The binder covers a patch of strands and loops on a Hymenobacter protein, the secretion system C-terminal sorting domain-containing protein. The patch combines exposed backbone, nonpolar side chains and a few polar and charged groups.

Target sequence: MVYPNPSSGVVHISVTGFEGRKTEMRVLNVIGTVVYRETITELDNRFTRTLDLSRFASGLYYVKIDADNNSVMRKLVIR

The binder is an antibody Fv, with a heavy and a light chain.

Starting design: VH: EVQLVESGGGLVQPGGSLKLSCAASGFTLSDRNVHWVRQASGKGLEWVGRIRTKSDNYATAYAASMRGRLTISRDDSKNTAFLQMNSLKSDDTAMYYCVIYLTVDYMQWGQGTLVTVSS VL: DIVMTQSPLSLSVTPGEPASISCRSSQSLLAANGLTQLEWYLQKPGQSPQPLIYLLSNRFSGVPDRFSGSGSGTDFTLKIIRVEAEDAGTYYCMQYSKDSSTFGQGTRLEIK

The predicted pose of the binder on its target:
Amino acid sequence: MVYPNPSSGVVHISVTGFEGRKTEMRVLNVIGTVVYRETITELDNRFTRTLDLSRFASGLYYVKIDADNNSVMRKLVIR
Amino acid sequence: EVQLVESGGGLVQPGGSLKLSCAASGFTLSDRNVHWVRQASGKGLEWVGRIRTKSDNYATAYAASMRGRLTISRDDSKNTAFLQMNSLKSDDTAMYYCVIYLTVDYMQWGQGTLVTVSS
Amino acid sequence: DIVMTQSPLSLSVTPGEPASISCRSSQSLLAANGLTQLEWYLQKPGQSPQPLIYLLSNRFSGVPDRFSGSGSGTDFTLKIIRVEAEDAGTYYCMQYSKDSSTFGQGTRLEIK
């Protein structure tokens, strides 16, 4: 879950359902540049992050979450 | 290797002008905002201004103390940003840095370029 | 421009003891969305500044968890739980809640 979307620069990312699994989260801009990366190893299988993209260009971003063989991607608009 | 390299500093007389450059290597500057920060010898940090990307129409912002005397620009084809300074005063003497956010939680600073305003 | 005022301007701390640095803004930094755009920096002698904290309380990559930020409205605090020798230097707060940014005047931390 990514909110607010669209955002003025600050977004909240919430990930659940991956207890004990190694999870990688990346935030990429429209040309594929990684502007944030984190490996998630929390035991309670709950993860939240607040990111400040106000220092980056407005526009389209992607939040990509990879765990085992599964990959989830969400669009994020920063205006 | 990721680097920012400032250049163009030097000695200039009061009332003069100087153009600083910030050259990026090891990454693409065009999708990043560029900030300028200065520090006079033995003094604190002072934010000078910032230029946004093409998608934000290259919007600029400047510190109130510098407004009207500065122009920040960029040439994305050269992976370079610029700080044009006019009507220089002795209290503009400082080390000038360009700064970017490589990621949300990581900054890259240049080594700085010294500007000395003295008659 | 928002004025950022730090206190103390200097402090001396024994290794292993806590340290606390205050920063006050001339206007509230609390945004309508409940977020506070405040950063903390450390400049070690002879080095470029390094970031510590963004958005009031989030550590930059590589920053030890002995550093924490807190505050509300116009009053902000950086805490170091157990000061180490490598923490010596000048600490700055910076607001970035508007189109422009402003640094505090700095707080020098010395290790006894």

Residues are numbered sequentially along each chain, not by an antibody scheme. On the target, a loop from Leu53 to Ser58 follows the strand carrying Thr50 to Asp52. A second stretch runs from Asn29 to Tyr36, and Val10 lies on a further strand. The heavy chain meets the loop and the second stretch, while the light chain covers Val10, Asp52, Ser54 and Arg55.

All structures and outcomes here are predictions from computer-built interfaces, not measurements. Each design is compared with the reference, meaning the best design up to that point.

## Light position 33

The first design has aspartate in place of light Asn33, a CDR-L1 residue with no steady target contact. The resulting interface is predicted to be more stable, and this design becomes the reference.

Aspartate makes no steady contact either, so the contacts do not explain the gain. The added charge may act at a distance or influence the loop's shape.

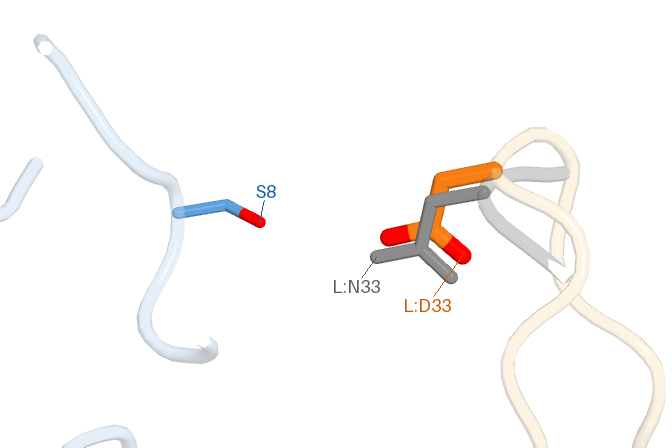
Aspartate in place of light Asn33 near target Ser8, with the old side chain gray, the new one orange and the target blue. Here and below, any dashes link polar atoms that lie close in one sampled model; the discussion ignores those that don't recur across predictions.

## Heavy positions 53 and 101

Valine goes in place of heavy Thr53, which packs against target Ala57 from CDR-H2. Glutamine goes in place of heavy Tyr101, a CDR-H3 residue that hydrogen-bonds to target Arg55 and lies against Arg55 and Phe56. In predicted affinity this design comes out ahead, and both changes are carried forward.

The contacts stay the same. Valine trades a hydroxyl for a methyl group, which may suit the nonpolar alanine, and glutamine keeps the hydrogen bond with less bulk. Neither change can be credited separately.

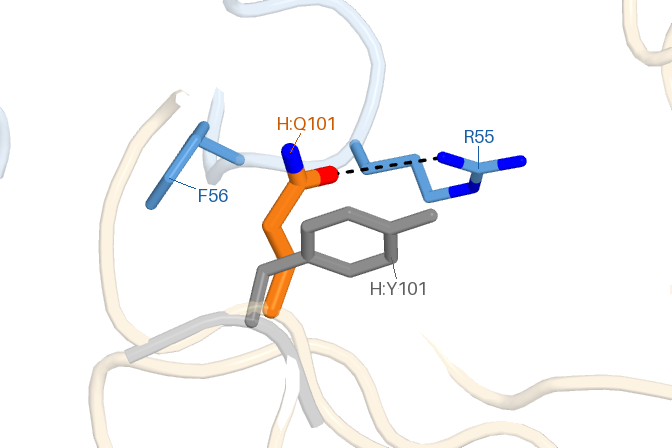
Glutamine in place of heavy Tyr101, with target Arg55 and Phe56.

## Heavy positions 56 and 103

This design has serine in place of heavy Asp56, which hydrogen-bonds to the backbone and side chain of target Ser58. It also has aspartate in place of heavy Thr103, which rests on target Val35. The computed effect on binding is strongly detrimental, and the reference stands.

No reliable pose emerges, so the new contacts are unknown. Serine may be too short to replace the carboxylate, and a charge may be costly beside valine. Either or both could be responsible.

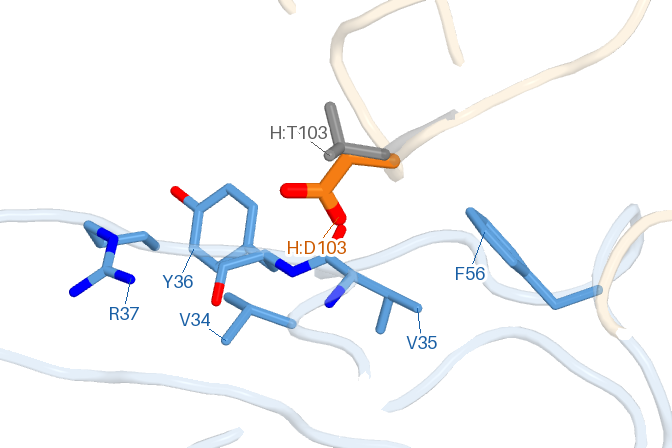
Aspartate in place of heavy Thr103, laid onto the earlier design's pose, with target Val34, Val35, Tyr36, Arg37 and Phe56.

## Heavy position 31

Glutamate goes in place of heavy Asp31, which hydrogen-bonds from CDR-H1 to target Asn29 and Thr33 and touches Ile31. The change is expected to leave binding about as it is, and it is not adopted.

Glutamate reaches the same partners in the same way. The site apparently accepts a carboxylate at either length.

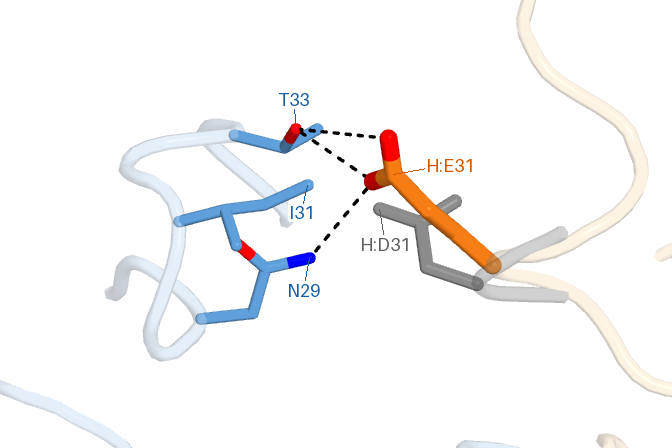
Glutamate in place of heavy Asp31, with target Asn29, Ile31 and Thr33.

## Heavy positions 56 and 105

Here lysine is in place of heavy Asp56, the partner of target Ser58. Asparagine is in place of heavy Asp105, which lies against target Tyr36 in the starting design. The modelled complex is far less stable, and both changes are dropped.

Again the binder has no dependable pose. Lysine reverses the charge and cannot accept a hydrogen bond from the target's backbone. Losing Asp56 is common to both heavy setbacks, which makes it the likely cause, although it is never changed alone.

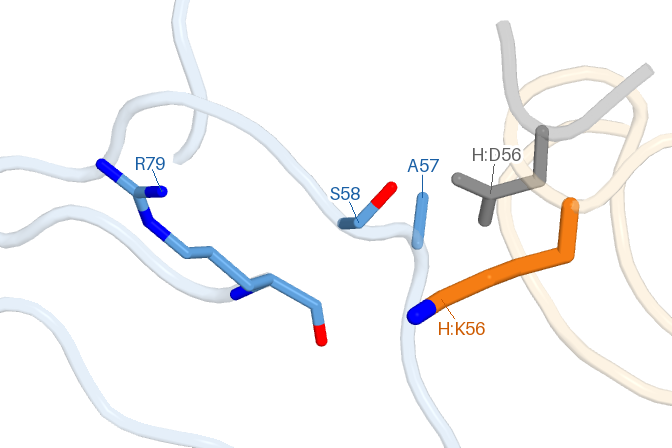
Lysine in place of heavy Asp56, with target Ala57, Ser58 and Arg79.

## Heavy position 31 and light position 35

Glutamate in place of heavy Asp31, the partner of target Asn29, Ile31 and Thr33, is now paired with serine in place of light Leu35. That CDR-L1 leucine packs against target Val10 and His12. The design is predicted to bind more tightly and becomes the reference.

Glutamate keeps the hydrogen bonds and also packs against Thr33, while serine touches Val10 but not His12. Since glutamate alone is neutral on the same background, the gain probably comes from serine or from the combination. A small polar residue may sit more comfortably at this edge.

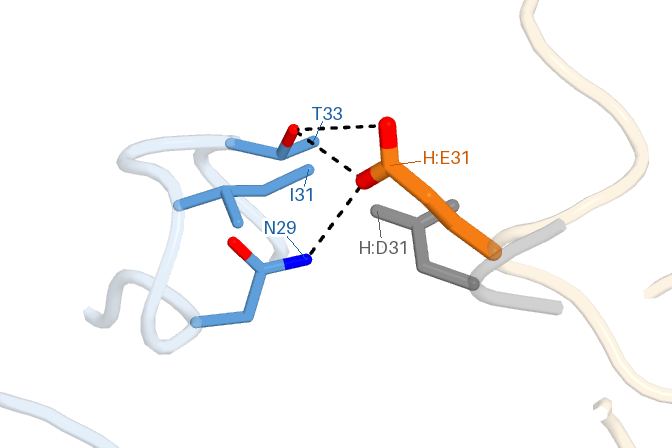
Glutamate in place of heavy Asp31 in the paired design, with target Asn29, Ile31 and Thr33.

## Heavy positions 31 and 101

Aspartate returns in place of heavy Glu31, which engages target Asn29, Ile31 and Thr33. Methionine goes in place of heavy Gln101, which hydrogen-bonds to target Arg55 and touches Phe56. The modelled interface is about as stable as before, so the reference is unchanged.

Aspartate retains the hydrogen bonds but not the packing on Thr33. Methionine gives up the bond to Arg55 and lies against both Arg55 and Phe56. Packing may therefore substitute for that bond, though the paired changes could mask each other.

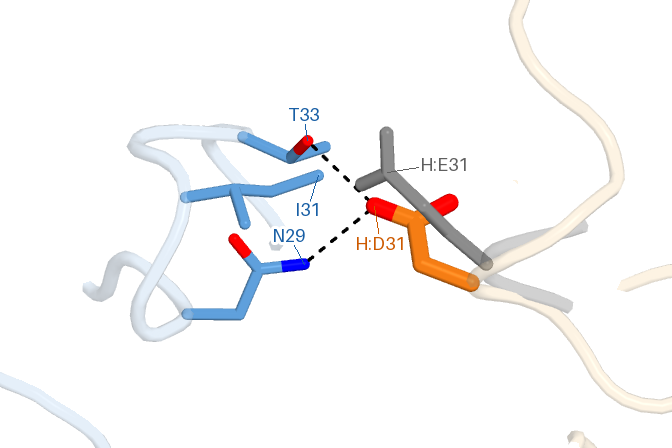
Aspartate in place of heavy Glu31, with target Asn29, Ile31 and Thr33.

## Light position 37

Leucine goes in place of light Gln37, a CDR-L1 residue that hydrogen-bonds to target Asp52 and Ser54. In predicted affinity the design falls behind, and glutamine stays.

Leucine cannot make these bonds and only grazes Val10. Light Glu39 also now lies close to the like charge of Asp52. Lost polar contacts and this repulsion plausibly both contribute.

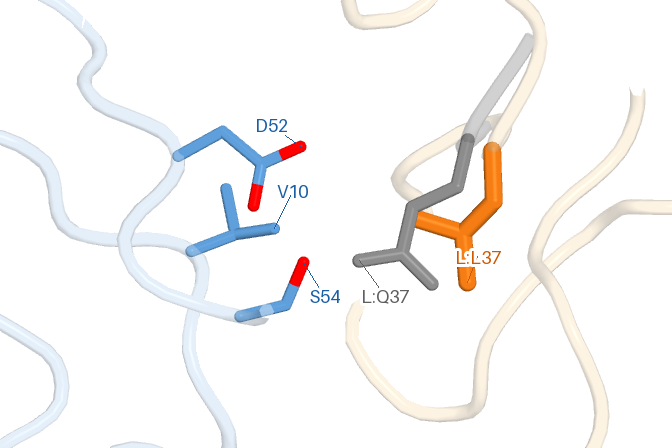
Leucine in place of light Gln37, with target Val10, Asp52 and Ser54.

## Light positions 37 and 58

This design has histidine in place of light Gln37, the partner of target Asp52 and Ser54. It also has tyrosine in place of light Asn58, which just brushes target Thr50 from CDR-L2. The computed effect on binding is roughly neutral, and neither change is kept.

Histidine makes only faint contact with Val10, Asp52 and Ser54, and light Glu39 again approaches Asp52. However, the new tyrosine packs against Thr50 and hydrogen-bonds to it, while light Tyr54 bonds to its backbone. Gains at Thr50 may offset losses at position 37.

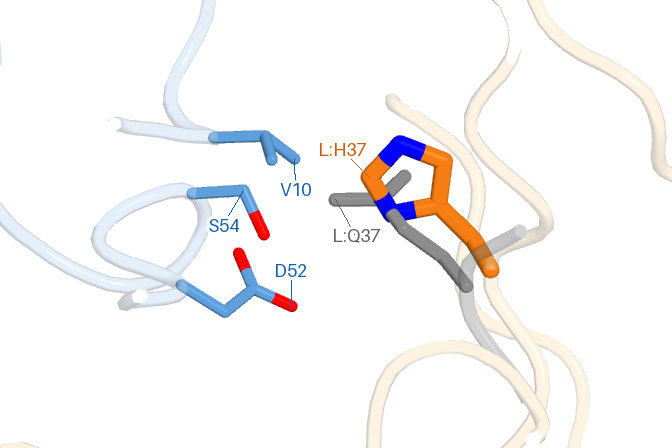
Histidine in place of light Gln37, with target Val10, Asp52 and Ser54.

## Light position 37 again

Tyrosine goes in place of light Gln37, with its bonds to target Asp52 and Ser54. This is expected to weaken binding, and the reference stands.

The ring packs against Val10 and light Asp33 gains a hydrogen bond to target Ser8, but glutamine's bonds are gone and light Glu39 is near Asp52. None of the replacements reproduces those bonds, suggesting that the amide's reach and geometry matter.

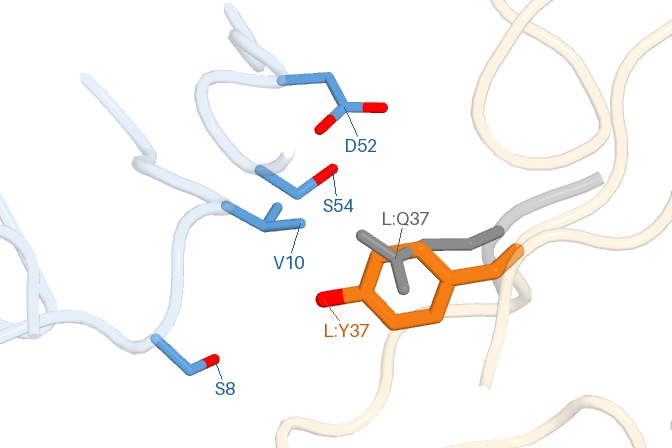
Tyrosine in place of light Gln37, with target Ser8, Val10, Asp52 and Ser54.

## Heavy position 32

Phenylalanine goes in place of heavy Arg32, a CDR-H1 residue in marginal contact with target Thr33. The modelled complex is more stable, and this design becomes the reference.

The ring lightly touches Thr33, Val35 and Phe56, while heavy Glu31 loses its packing on Thr33. An uncharged aromatic group may suit these largely nonpolar neighbours better than arginine, but such faint contacts explain the gain only in part.

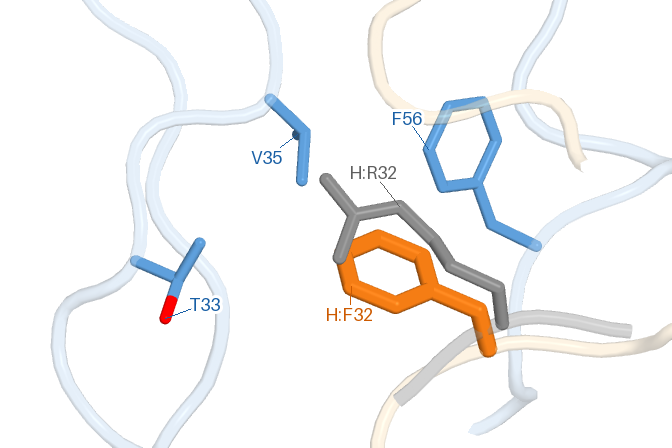
Phenylalanine in place of heavy Arg32, with target Thr33, Val35 and Phe56.

## Heavy position 52 and light position 55

Tyrosine goes in place of heavy Arg52, which initially bonds to the backbone of target Ser54 and Phe56 but now only grazes Phe56. Glycine goes in place of light Leu55, which packs from CDR-L2 against target Val10, Thr50 and Asp52. The design is predicted to bind less tightly and is set aside.

Tyrosine finds no steady partner, and glycine scarcely reaches Asp52. Heavy Val104 also loses its packing on target Leu51, light Gln37 its bond to Asp52, and light Tyr96 its packing on Asp52. Removing the leucine may loosen this whole region, although the tyrosine could share the blame.

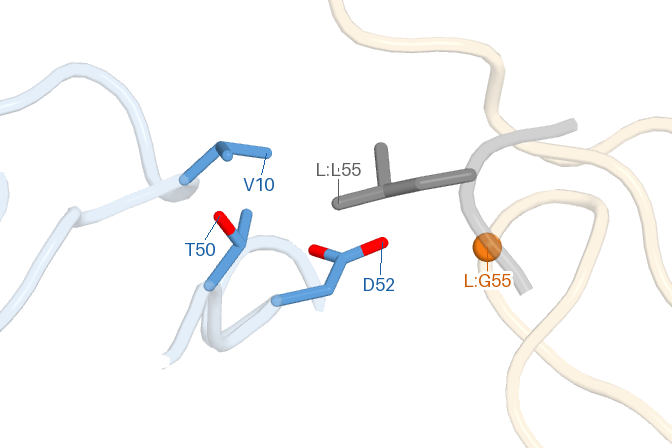
Glycine in place of light Leu55, with target Val10, Thr50 and Asp52.

## Heavy position 53

Methionine goes in place of heavy Val53, which packs against target Ala57. The interface is predicted to be less stable, so valine remains.

Methionine touches the same alanine, and the contacts offer no clear cause. A longer, more flexible side chain may cost more to hold in place without gaining a partner.

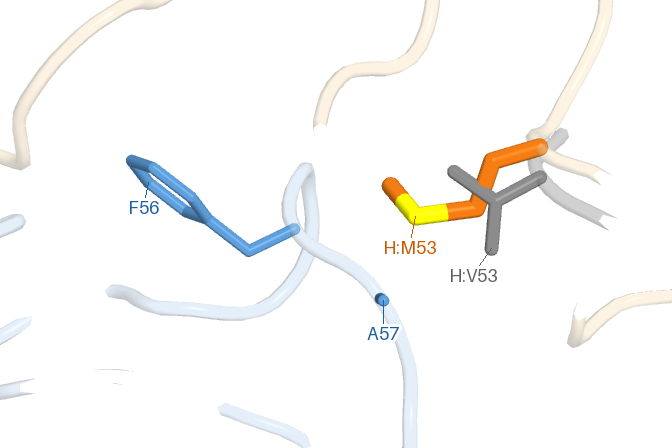
Methionine in place of heavy Val53, with target Phe56 and Ala57.

## Heavy position 31 again

Glycine goes in place of heavy Glu31, which hydrogen-bonds to target Asn29 and Thr33 and packs against Ile31. In computed affinity the design comes out behind, and glutamate stays.

Glycine loses these contacts and merely brushes Ala57, while light Gln37 gains packing on Val10. With aspartate and glutamate both tolerated, the carboxylate's hydrogen bonds are probably what this position supplies.

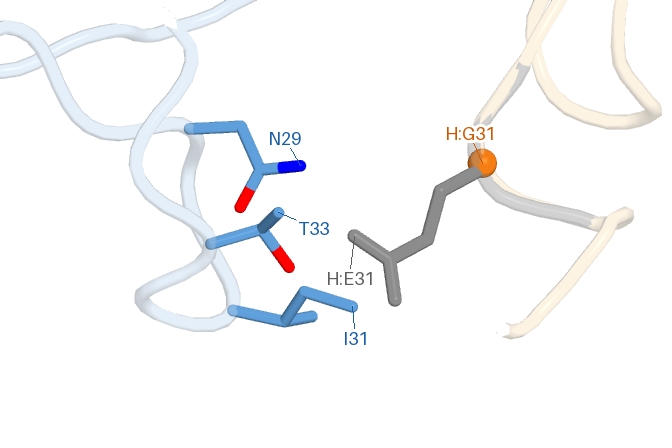
Glycine in place of heavy Glu31, with target Asn29, Ile31 and Thr33.

## Light position 96

This design has glycine in place of light Tyr96, a CDR-L3 residue that hydrogen-bonds to target Asp52 and lies against Asp52 and Arg55. The predicted effect on binding is detrimental, and the change is dropped.

Glycine makes no steady contact, and light Glu39 again sits near Asp52. Tyrosine likely serves a double purpose, its hydroxyl satisfying the aspartate while its ring supports the arginine.

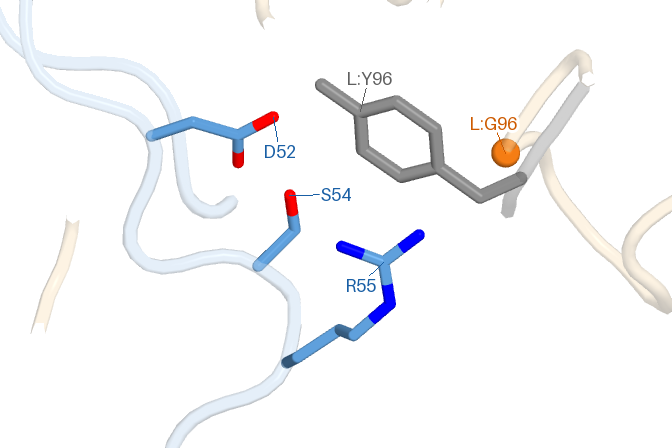
Glycine in place of light Tyr96, with target Asp52, Ser54 and Arg55.

## Heavy position 52

Lysine goes in place of heavy Arg52, which has only slight contact with target Phe56. Binding is expected to stay about the same, and arginine is retained.

Lysine keeps the charge but has no steady target contact. The position seems to contribute little directly in this pose.

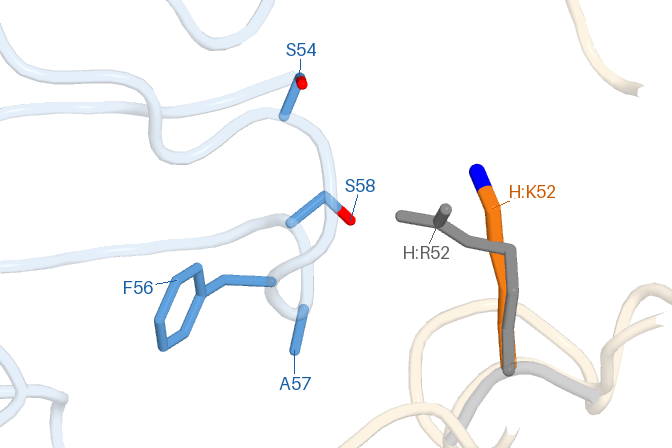
Lysine in place of heavy Arg52, with target Ser54, Phe56, Ala57 and Ser58.

## What the target asks of a binder

The best design is the one that introduces heavy Phe32. It also carries heavy Glu31, Val53 and Gln101 and light Asp33 and Ser35. It is predicted to bind far better than the starting design, and its interface is modelled with confidence.

Final design: VH: EVQLVESGGGLVQPGGSLKLSCAASGFTLSEFNVHWVRQASGKGLEWVGRIRVKSDNYATAYAASMRGRLTISRDDSKNTAFLQMNSLKSDDTAMYYCVIQLTVDYMQWGQGTLVTVSS VL: DIVMTQSPLSLSVTPGEPASISCRSSQSLLAADGSTQLEWYLQKPGQSPQPLIYLLSNRFSGVPDRFSGSGSGTDFTLKIIRVEAEDAGTYYCMQYSKDSSTFGQGTRLEIK

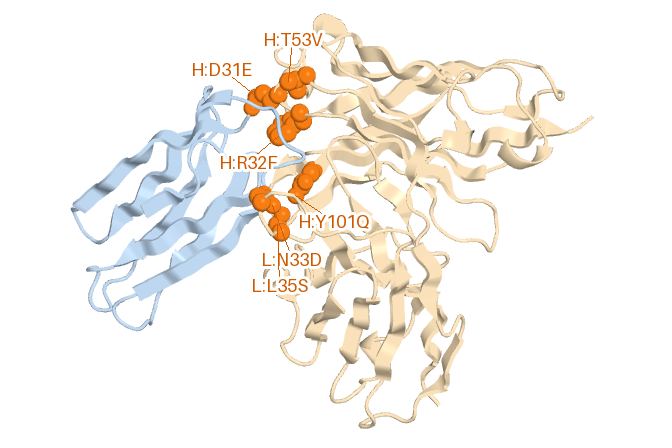
The whole final complex, with the target pale blue, the binder pale orange and the side chains that differ from the start as orange spheres.

The predictions favor well-placed polar partners. On the heavy chain, these are a carboxylate at 31 for target Asn29 and Thr33, and probably aspartate at 56 for Ser58. On the light chain, they are glutamine at 37 for Asp52 and Ser54, and tyrosine at 96 for Asp52 and Arg55. The salt bridge from light Glu39 to Arg55 persists, as do hydrogen bonds from heavy Asn33 and Val104 to the backbone of Arg55 and Val35, respectively, though none is tested directly.

Around these, the predictions favor compact valine at heavy 53 against Ala57, phenylalanine at heavy 32 near Val35 and Phe56, and probably leucine at light 55 over Val10 and Thr50. Heavy 101 appears to accept glutamine or methionine beside Arg55 and Phe56, and light 35 can be small. They disfavor stripping contact side chains to glycine, lengthening heavy 53, putting leucine or tyrosine at light 37 and, less certainly, disturbing heavy Asp56 or placing a charge against Val35.